The target is a bacterial DNA methylase.

Target sequence: MLKSKIKNKKIFSEDLGINLKSGKEEELFKWFLACLLFGKPIQQEVAKRTYFEFEKEKILSWEEILKAGWDRLVEILDRGHYVRYDFSTATKLLEISKELKQRYGSLGNLLRQSKNRKDLEAKLQEFKGIGPVTTKIFLRDLSKKTYV

Starting binder sequence: NKMTLEDYYEVLKEKAEELVENGFSKEEILAEIKEIIIANRELFIEYIKEDVKAYGGDADYDEEEDYQDTKKYFLRLISEAIEEKEKELKEQQ

Structure prediction before any mutation:
Amino acid sequence: MLKSKIKNKKIFSEDLGINLKSGKEEELFKWFLACLLFGKPIQQEVAKRTYFEFEKEKILSWEEILKAGWDRLVEILDRGHYVRYDFSTATKLLEISKELKQRYGSLGNLLRQSKNRKDLEAKLQEFKGIGPVTTKIFLRDLSKKTYV
Amino acid sequence: NKMTLEDYYEVLKEKAEELVENGFSKEEILAEIKEIIIANRELFIEYIKEDVKAYGGDADYDEEEDYQDTKKYFLRLISEAIEEKEKELKEQQ
């Protein structure tokens, strides 16, 4: 079977039903979770489907990720067909959630503590498993008002 | 000329299916396939790099992480292929 070389179109927060203009912490974290999924070399449609599996299970916050645990996270990732990276992604979600809780308490607090875009990028990339691509996608949809 | 990551998977899958036909257990076969991947680590990493590059290069890549993830993924797929081949042979009896 020939592998498709057609590039995926960009998926924006609005395509996932995420309302970043609301200013709500819940919506910010939904986009953060989605961007973690888009940051790996996997088809965008697979990452999008996987995000909706998390939404279906209502696992859309660091609290719910920690409560779900590794086995449950892998099951959700596999249901979305995010199978090549399911084990490492489940581990990263748990580690990021623990660090976010401990260091900032919320993603909104991380943003408010950032001095500028460069500082925000550095803070995001201090989390293990968040690289430049994930960071770029996440910030693409945020308004400058969010981090002044 | 150059094999893709998908082509390499098919080579390993065919090897695993031959071992099923020769009467080896799933555990023995998975151990053998794992050893082949490990012994050819540099080649496997190169196939992974080319696969990531073909995706368009717009992704967070970590060589060791992607190697471990892809190795685990291949072994899970091959485990499924072994079970399917075992069922196929049993039905022929």

All structures and outcomes here come from computation, with nothing measured in the laboratory.

## Asp60Met and Asp69Ser

The binder's loop residue Asp60 hydrogen-bonds to target Gly39, Gly131, Val133 and Thr134, while its helix 3 residue Asp69 contacts target Tyr85 and Ser88. What do Asp60Met and Asp69Ser do together?

Predicted binding is reduced, so the starting design remains the baseline. Ser69 preserves the aspartate's contacts, but Met60 makes only a backbone hydrogen bond to target Lys40. The likely cost is at position 60, since methionine cannot match a carboxylate in accepting hydrogen bonds from the target's backbone.

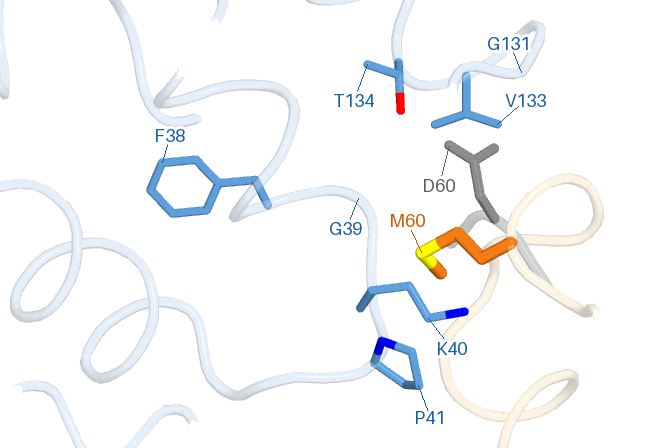
Asp60Met near target Gly39, Lys40, Gly131, Val133 and Thr134, with the old side chain gray, the new one orange and target residues blue. In every panel, a dashed line is a polar contact in that particular model; the text goes by what most predictions agree on, which may be fewer bonds.

## Tyr55Ile

Tyr55, in the binder's loop, lies against target Pro41 and Ile42 and hydrogen-bonds to Gln44 and the Ile42 backbone. How does Tyr55Ile fare?

Predicted affinity increases, making this mutant the baseline. Ile55 rests against Ile42 without those hydrogen bonds, and binder Asp66 switches its salt bridge from target Lys40 to Arg84. Nonpolar contact may be enough here, though the contacts do not clearly explain the gain.

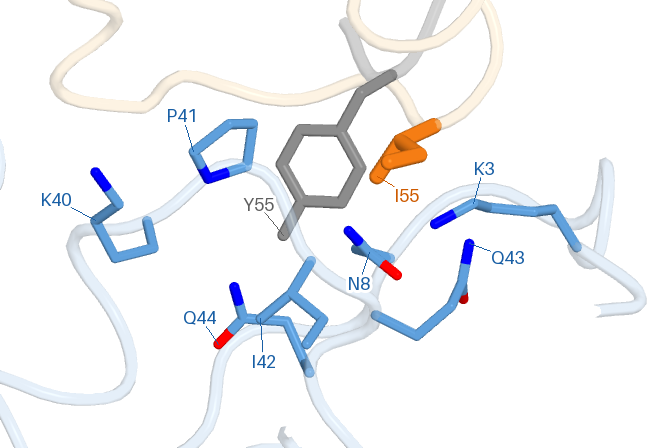
Tyr55Ile beside target Pro41, Ile42 and Gln44.

## Ala59Gly and Arg76Tyr

The binder's loop residue Ala59 sits against target Pro41, and Arg76 in helix 3 pairs with target Asp86 and touches Phe87. What follows from Ala59Gly with Arg76Tyr?

The mutant ranks lower and is dropped. Gly59 only grazes the target, while Tyr76 leans on target Val83, leaving binder Lys72 to pair with Asp86. Losing either the methyl group or the positive charge could be responsible.

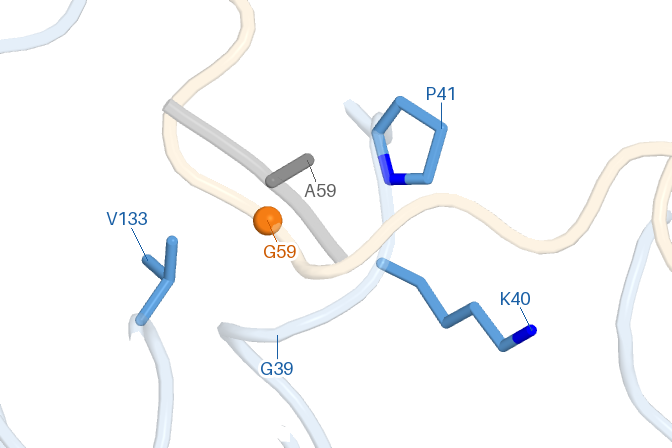
Ala59Gly near target Gly39, Lys40, Pro41 and Val133.

## Leu5Arg and Arg76Lys

Leu5, in the binder's first helix, just brushes target Arg84, and binder Arg76 contacts target Asp86 and Phe87. How do Leu5Arg and Arg76Lys compare with the baseline?

Predicted affinity decreases sharply, and neither is kept. Lys76 forms salt bridges with target Asp78 and Asp86, but Arg5 brings a positive charge close to Arg84. That repulsion is a plausible cause, although the lysine may contribute.

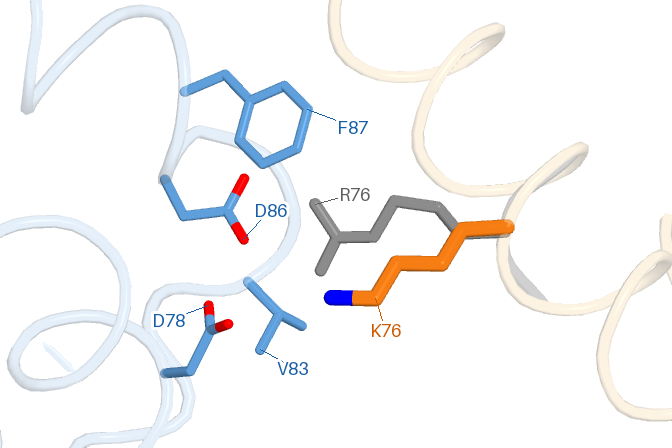
Arg76Lys with target Asp78, Asp86 and Phe87.

## Gly56Pro and Tyr73Trp

The binder's loop residue Gly56 hardly reaches target Asn8, while Tyr73 in helix 3 covers target Val83 and Arg84. What is the effect of Gly56Pro with Tyr73Trp?

Predicted binding is improved, and both join the baseline. Pro56 makes little contact, Trp73 covers the same residues as the tyrosine, and binder Lys72 gains bonds to target Val83 and Asp86. Proline may stiffen the loop and tryptophan may offer a broader surface, but their contributions cannot be separated.

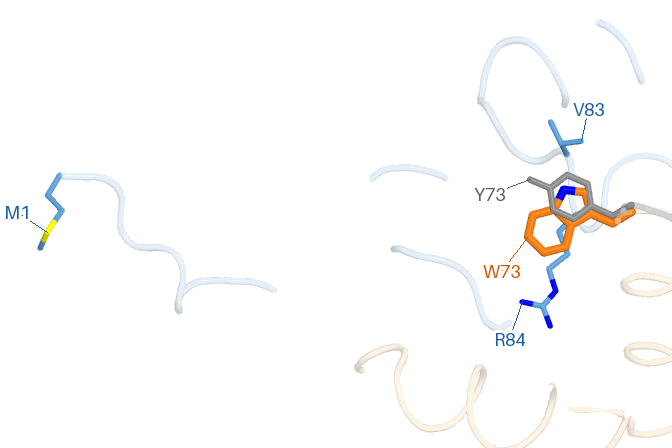
Tyr73Trp beside target Val83 and Arg84.

## Leu5Glu and Lys72Glu

Binder Leu5 sits at the edge of target Arg84. Binder Lys72, in helix 3, bonds to target Asp86 and the Val83 backbone and lies against Phe87. Where do Leu5Glu and Lys72Glu leave the design?

The pair is predicted to be damaging and is set aside. Glu5 gains a salt bridge with Arg84, but Glu72 retains only the Phe87 contact. Placing a negative charge near Asp86 probably outweighs the new pairing.

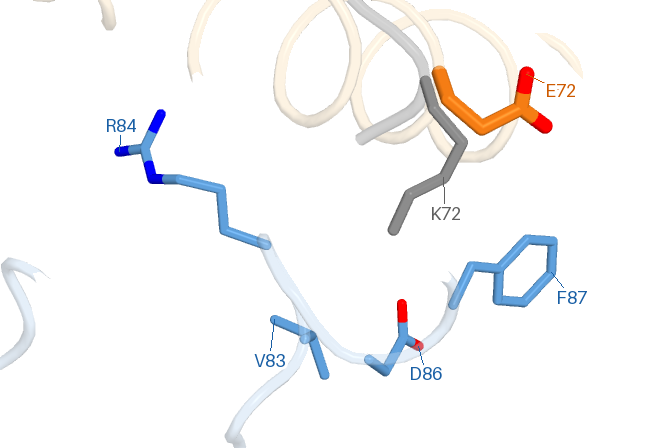
Lys72Glu near target Val83, Asp86 and Phe87.

## Asp58Asn and Ala59Gly

In the binder's loop, Asp58 touches target Val133, and Ala59 now nestles against target Lys40 and Pro41. What happens with Asp58Asn and Ala59Gly?

Predicted binding is greatly reduced, so the baseline stands. Both new residues merely skim the target. Glycine removes a methyl group and adds flexibility, which may loosen the loop, though the charge lost at position 58 could also matter.

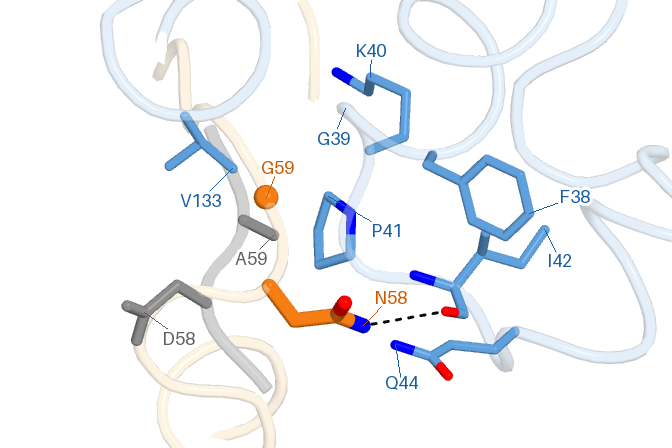
Asp58Asn and Ala59Gly near target Phe38, Lys40, Pro41 and Val133.

## Ile55His and Asp69Ser

Binder Ile55 currently touches target Pro41 and Ile42, while binder Asp69 rests on target Tyr85 and hydrogen-bonds to Ser88. What comes of combining Ile55His with Asp69Ser?

This mutant ranks higher and becomes the baseline. Both new residues preserve the old contacts, while binder Asp60 gains a backbone hydrogen bond to target Lys40 and binder Glu65 gains a hydrogen bond to Ser88. The neighbors may be settling more closely, but neither replacement can be credited alone. Serine's presence here also supports the suspicion that Asp60Met causes the first mutant's decline.

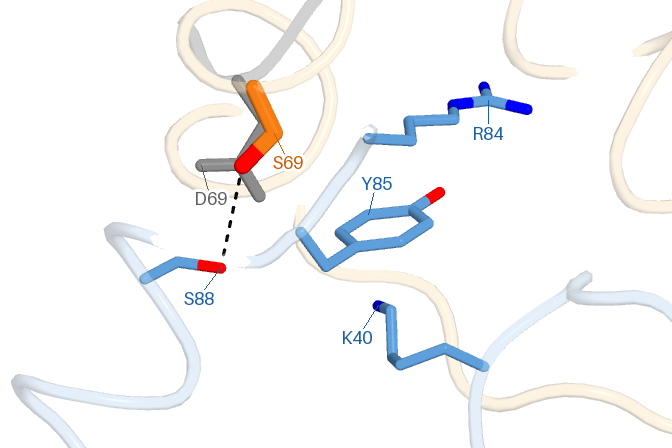
Asp69Ser beside target Tyr85 and Ser88.

## Glu65Gln

Glu65, in the binder's third helix, forms salt bridges with target Lys40 and Lys92 and hydrogen-bonds to Ser88. What does Glu65Gln do?

Predicted affinity decreases steeply, and the glutamate stays. The binder shifts, with Gln65 contacting target Phe87, Ser88 and Thr91 and no longer pairing with the lysines. Because glutamine is nearly the same shape as glutamate, the negative charge appears to be what matters.

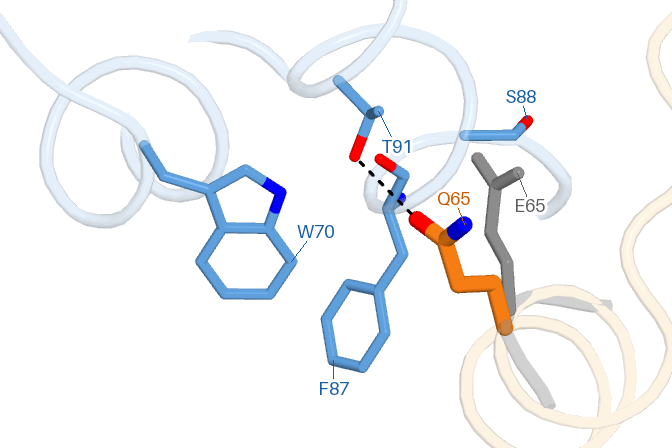
Glu65Gln near target Phe87, Ser88 and Thr91, with the old binder overlaid on the new pose.

## Asp66Ser and Leu77Arg

In the binder's third helix, Asp66 pairs with target Lys40 and hydrogen-bonds to Tyr85, whereas Leu77 has no lasting target contact. How do Asp66Ser and Leu77Arg perform?

The mutant ranks far lower and is discarded. Ser66 scarcely reaches Tyr85, and Arg77 finds no steady partner. Serine, short and neutral, probably cannot replace the carboxylate, although arginine might also disturb the binder's own fold.

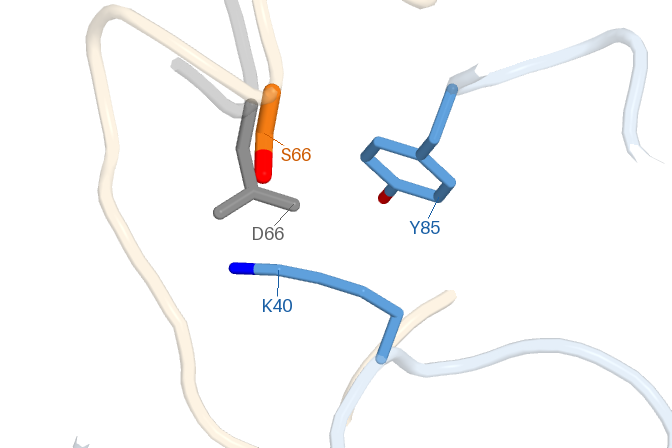
Asp66Ser with target Lys40 and Tyr85.

## Leu5Trp and Asp66Ser

Binder Leu5 lightly touches target Arg84, and binder Asp66 holds target Lys40 and Tyr85. What if Asp66Ser is paired with Leu5Trp?

The combination is predicted to be severely damaging, and the baseline is retained. The binder cannot be placed reliably, so no contacts explain the result. A repeated drop with Ser66 suggests that the aspartate matters, but bulky Trp5 may share the blame.

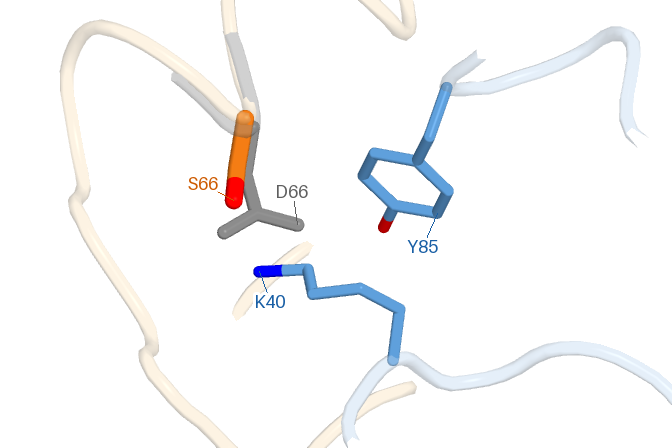
Asp66Ser near target Lys40 and Tyr85, with the mutant overlaid on the earlier design's pose.

## Glu65Met and Lys72Leu

Binder Glu65 pairs with target Lys40 and Lys92, while binder Lys72 bonds to target Asp86 and the backbone of Val83 and Arg84. How does the design respond to Glu65Met and Lys72Leu?

Predicted binding is much reduced, and neither carries forward. Met65 touches target Ser88 and Leu72 touches Phe87, but their salt bridges and hydrogen bonds are gone. Nonpolar contact seems a poor substitute on this charged surface.

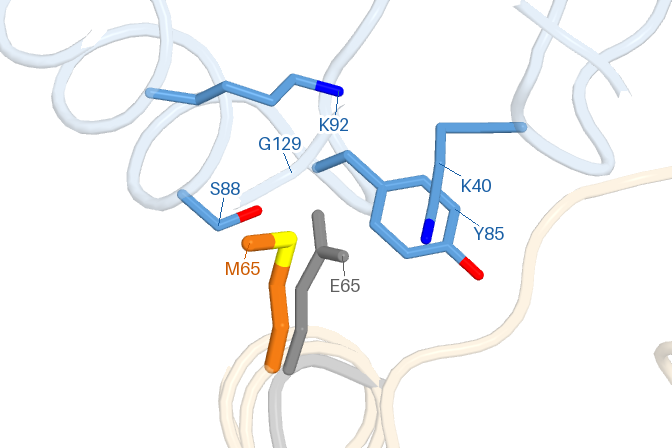
Glu65Met near target Lys40, Ser88 and Lys92.

## Ile48Leu and Asp60Ser

Ile48, in the binder's second helix, grazes target Arg84. Binder Asp60 hydrogen-bonds to target Gly39, Lys40, Gly131, Val133 and Thr134. What results from Ile48Leu with Asp60Ser?

Predicted affinity decreases substantially, so both are dropped. Leu48 remains peripheral, Ser60 has no stable contact, and binder Ala59 leaves Lys40 and Pro41. Serine likely lacks the reach and charge to anchor the loop.

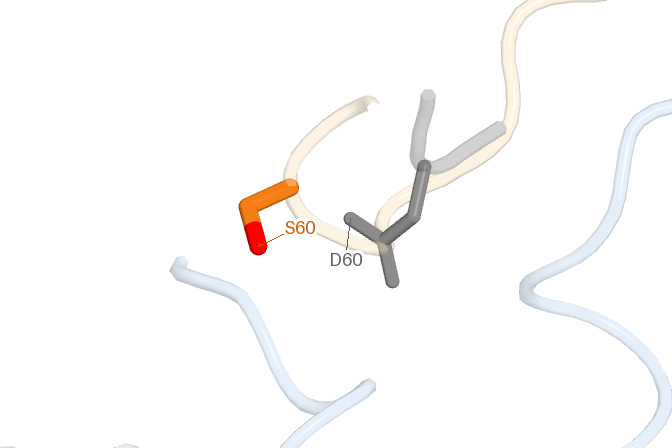
Asp60Ser, with the old binder overlaid on the new pose and no target residue near enough to show.

## Glu6Pro and Asp60Gly

Glu6, in the binder's first helix, has no steady target partner, while binder Asp60 grips the target's backbone around Gly131 and Val133. What about Glu6Pro with Asp60Gly?

This mutant ranks well below the baseline and is not kept. Pro6 brushes target Lys3, and Gly60 loses hold of the target. Binder Asp58 picks up hydrogen bonds to target Gly39 and Gly131, apparently without making up for Asp60. Proline may also strain its helix.

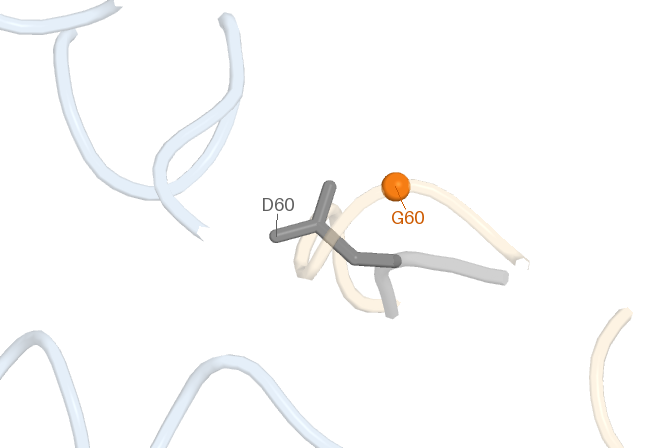
Asp60Gly, with the old binder overlaid on the new pose and no target residue within drawing range.

## Glu65Gln and Ser69Gly

Binder Glu65 engages target Lys40, Ser88 and Lys92, and binder Ser69 contacts target Tyr85 and Ser88. How does Glu65Gln behave alongside Ser69Gly?

Predicted binding is again strongly reduced, and the baseline holds. The binder shifts, Gln65 meets target Phe87, Ser88 and Thr91, and Gly69 makes only glancing contact. Glu65Gln alone produces a large drop, so glycine's own effect is unclear.

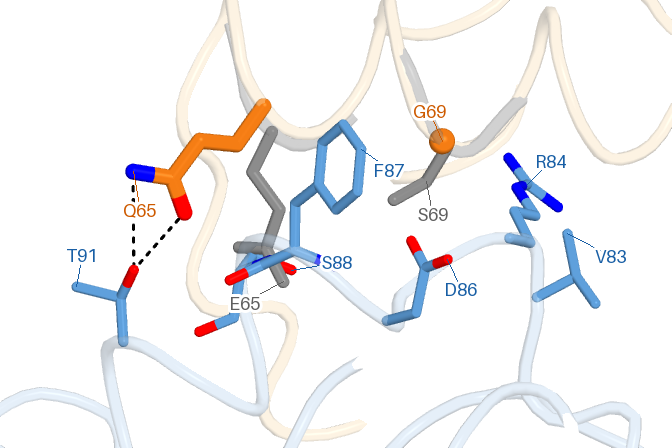
Glu65Gln and Ser69Gly near target Phe87, Ser88 and Thr91, with the old binder overlaid on the new pose.

## Ala59Glu

The binder's Ala59 tucks against target Lys40 and Pro41. What does Ala59Glu bring?

It is predicted to be highly damaging, and alanine stays. The binder moves, Glu59 only skims target Gly129, and binder Asp60 loses its backbone bonds to Gly39 and Lys40. Despite the nearby lysine, the site seems too snug for a long, charged side chain.

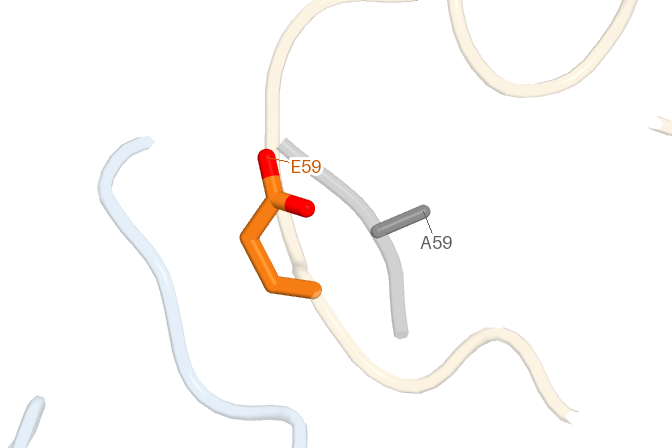
Ala59Glu, with the old binder overlaid on the new pose and no target residue close enough to appear.

## The resulting design

The best design carries Tyr55His, Gly56Pro, Asp69Ser and Tyr73Trp. It ranks far higher than the start, and its interface is predicted with confidence.

Final binder sequence: NKMTLEDYYEVLKEKAEELVENGFSKEEILAEIKEIIIANRELFIEYIKEDVKAHPGDADYDEEEDYQSTKKWFLRLISEAIEEKEKELKEQQ

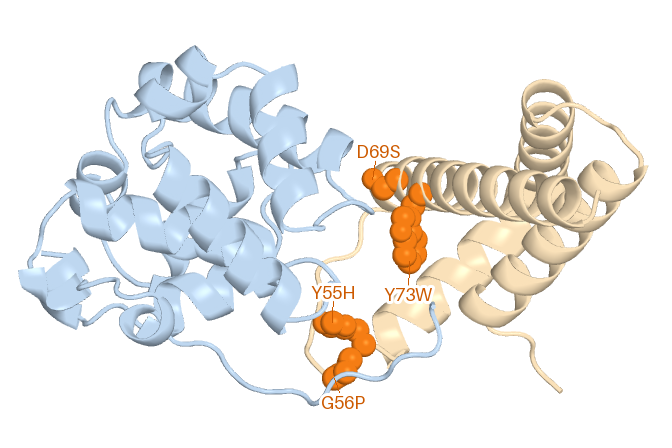
The final complex, with the target pale blue, the binder pale orange and side chains that differ from the start as orange spheres.

The predictions favor a binder whose loop is anchored by Asp60 at target Gly131, Val133 and Thr134, with a small alanine at position 59 against target Lys40 and Pro41. Position 55 accepts isoleucine or histidine against target Ile42, and proline fits at 56.

Along binder helix 3, they favor matching charges: Glu65 for target Lys40 and Lys92, Asp66 for Lys40 and Tyr85, and positive side chains at 72 and 76 for the target's Asp86 and Asp78. Among these, serine at 69 suffices for target Tyr85 and Ser88, and tryptophan at 73 suits target Arg84.

The clearest things to avoid are neutralizing binder Glu65 and putting glutamate at 59. Evidence from paired replacements also argues against giving up Asp60 or Asp66, using glycine at 59, removing the positive charge at 72 or 76, and placing a positive charge beside target Arg84.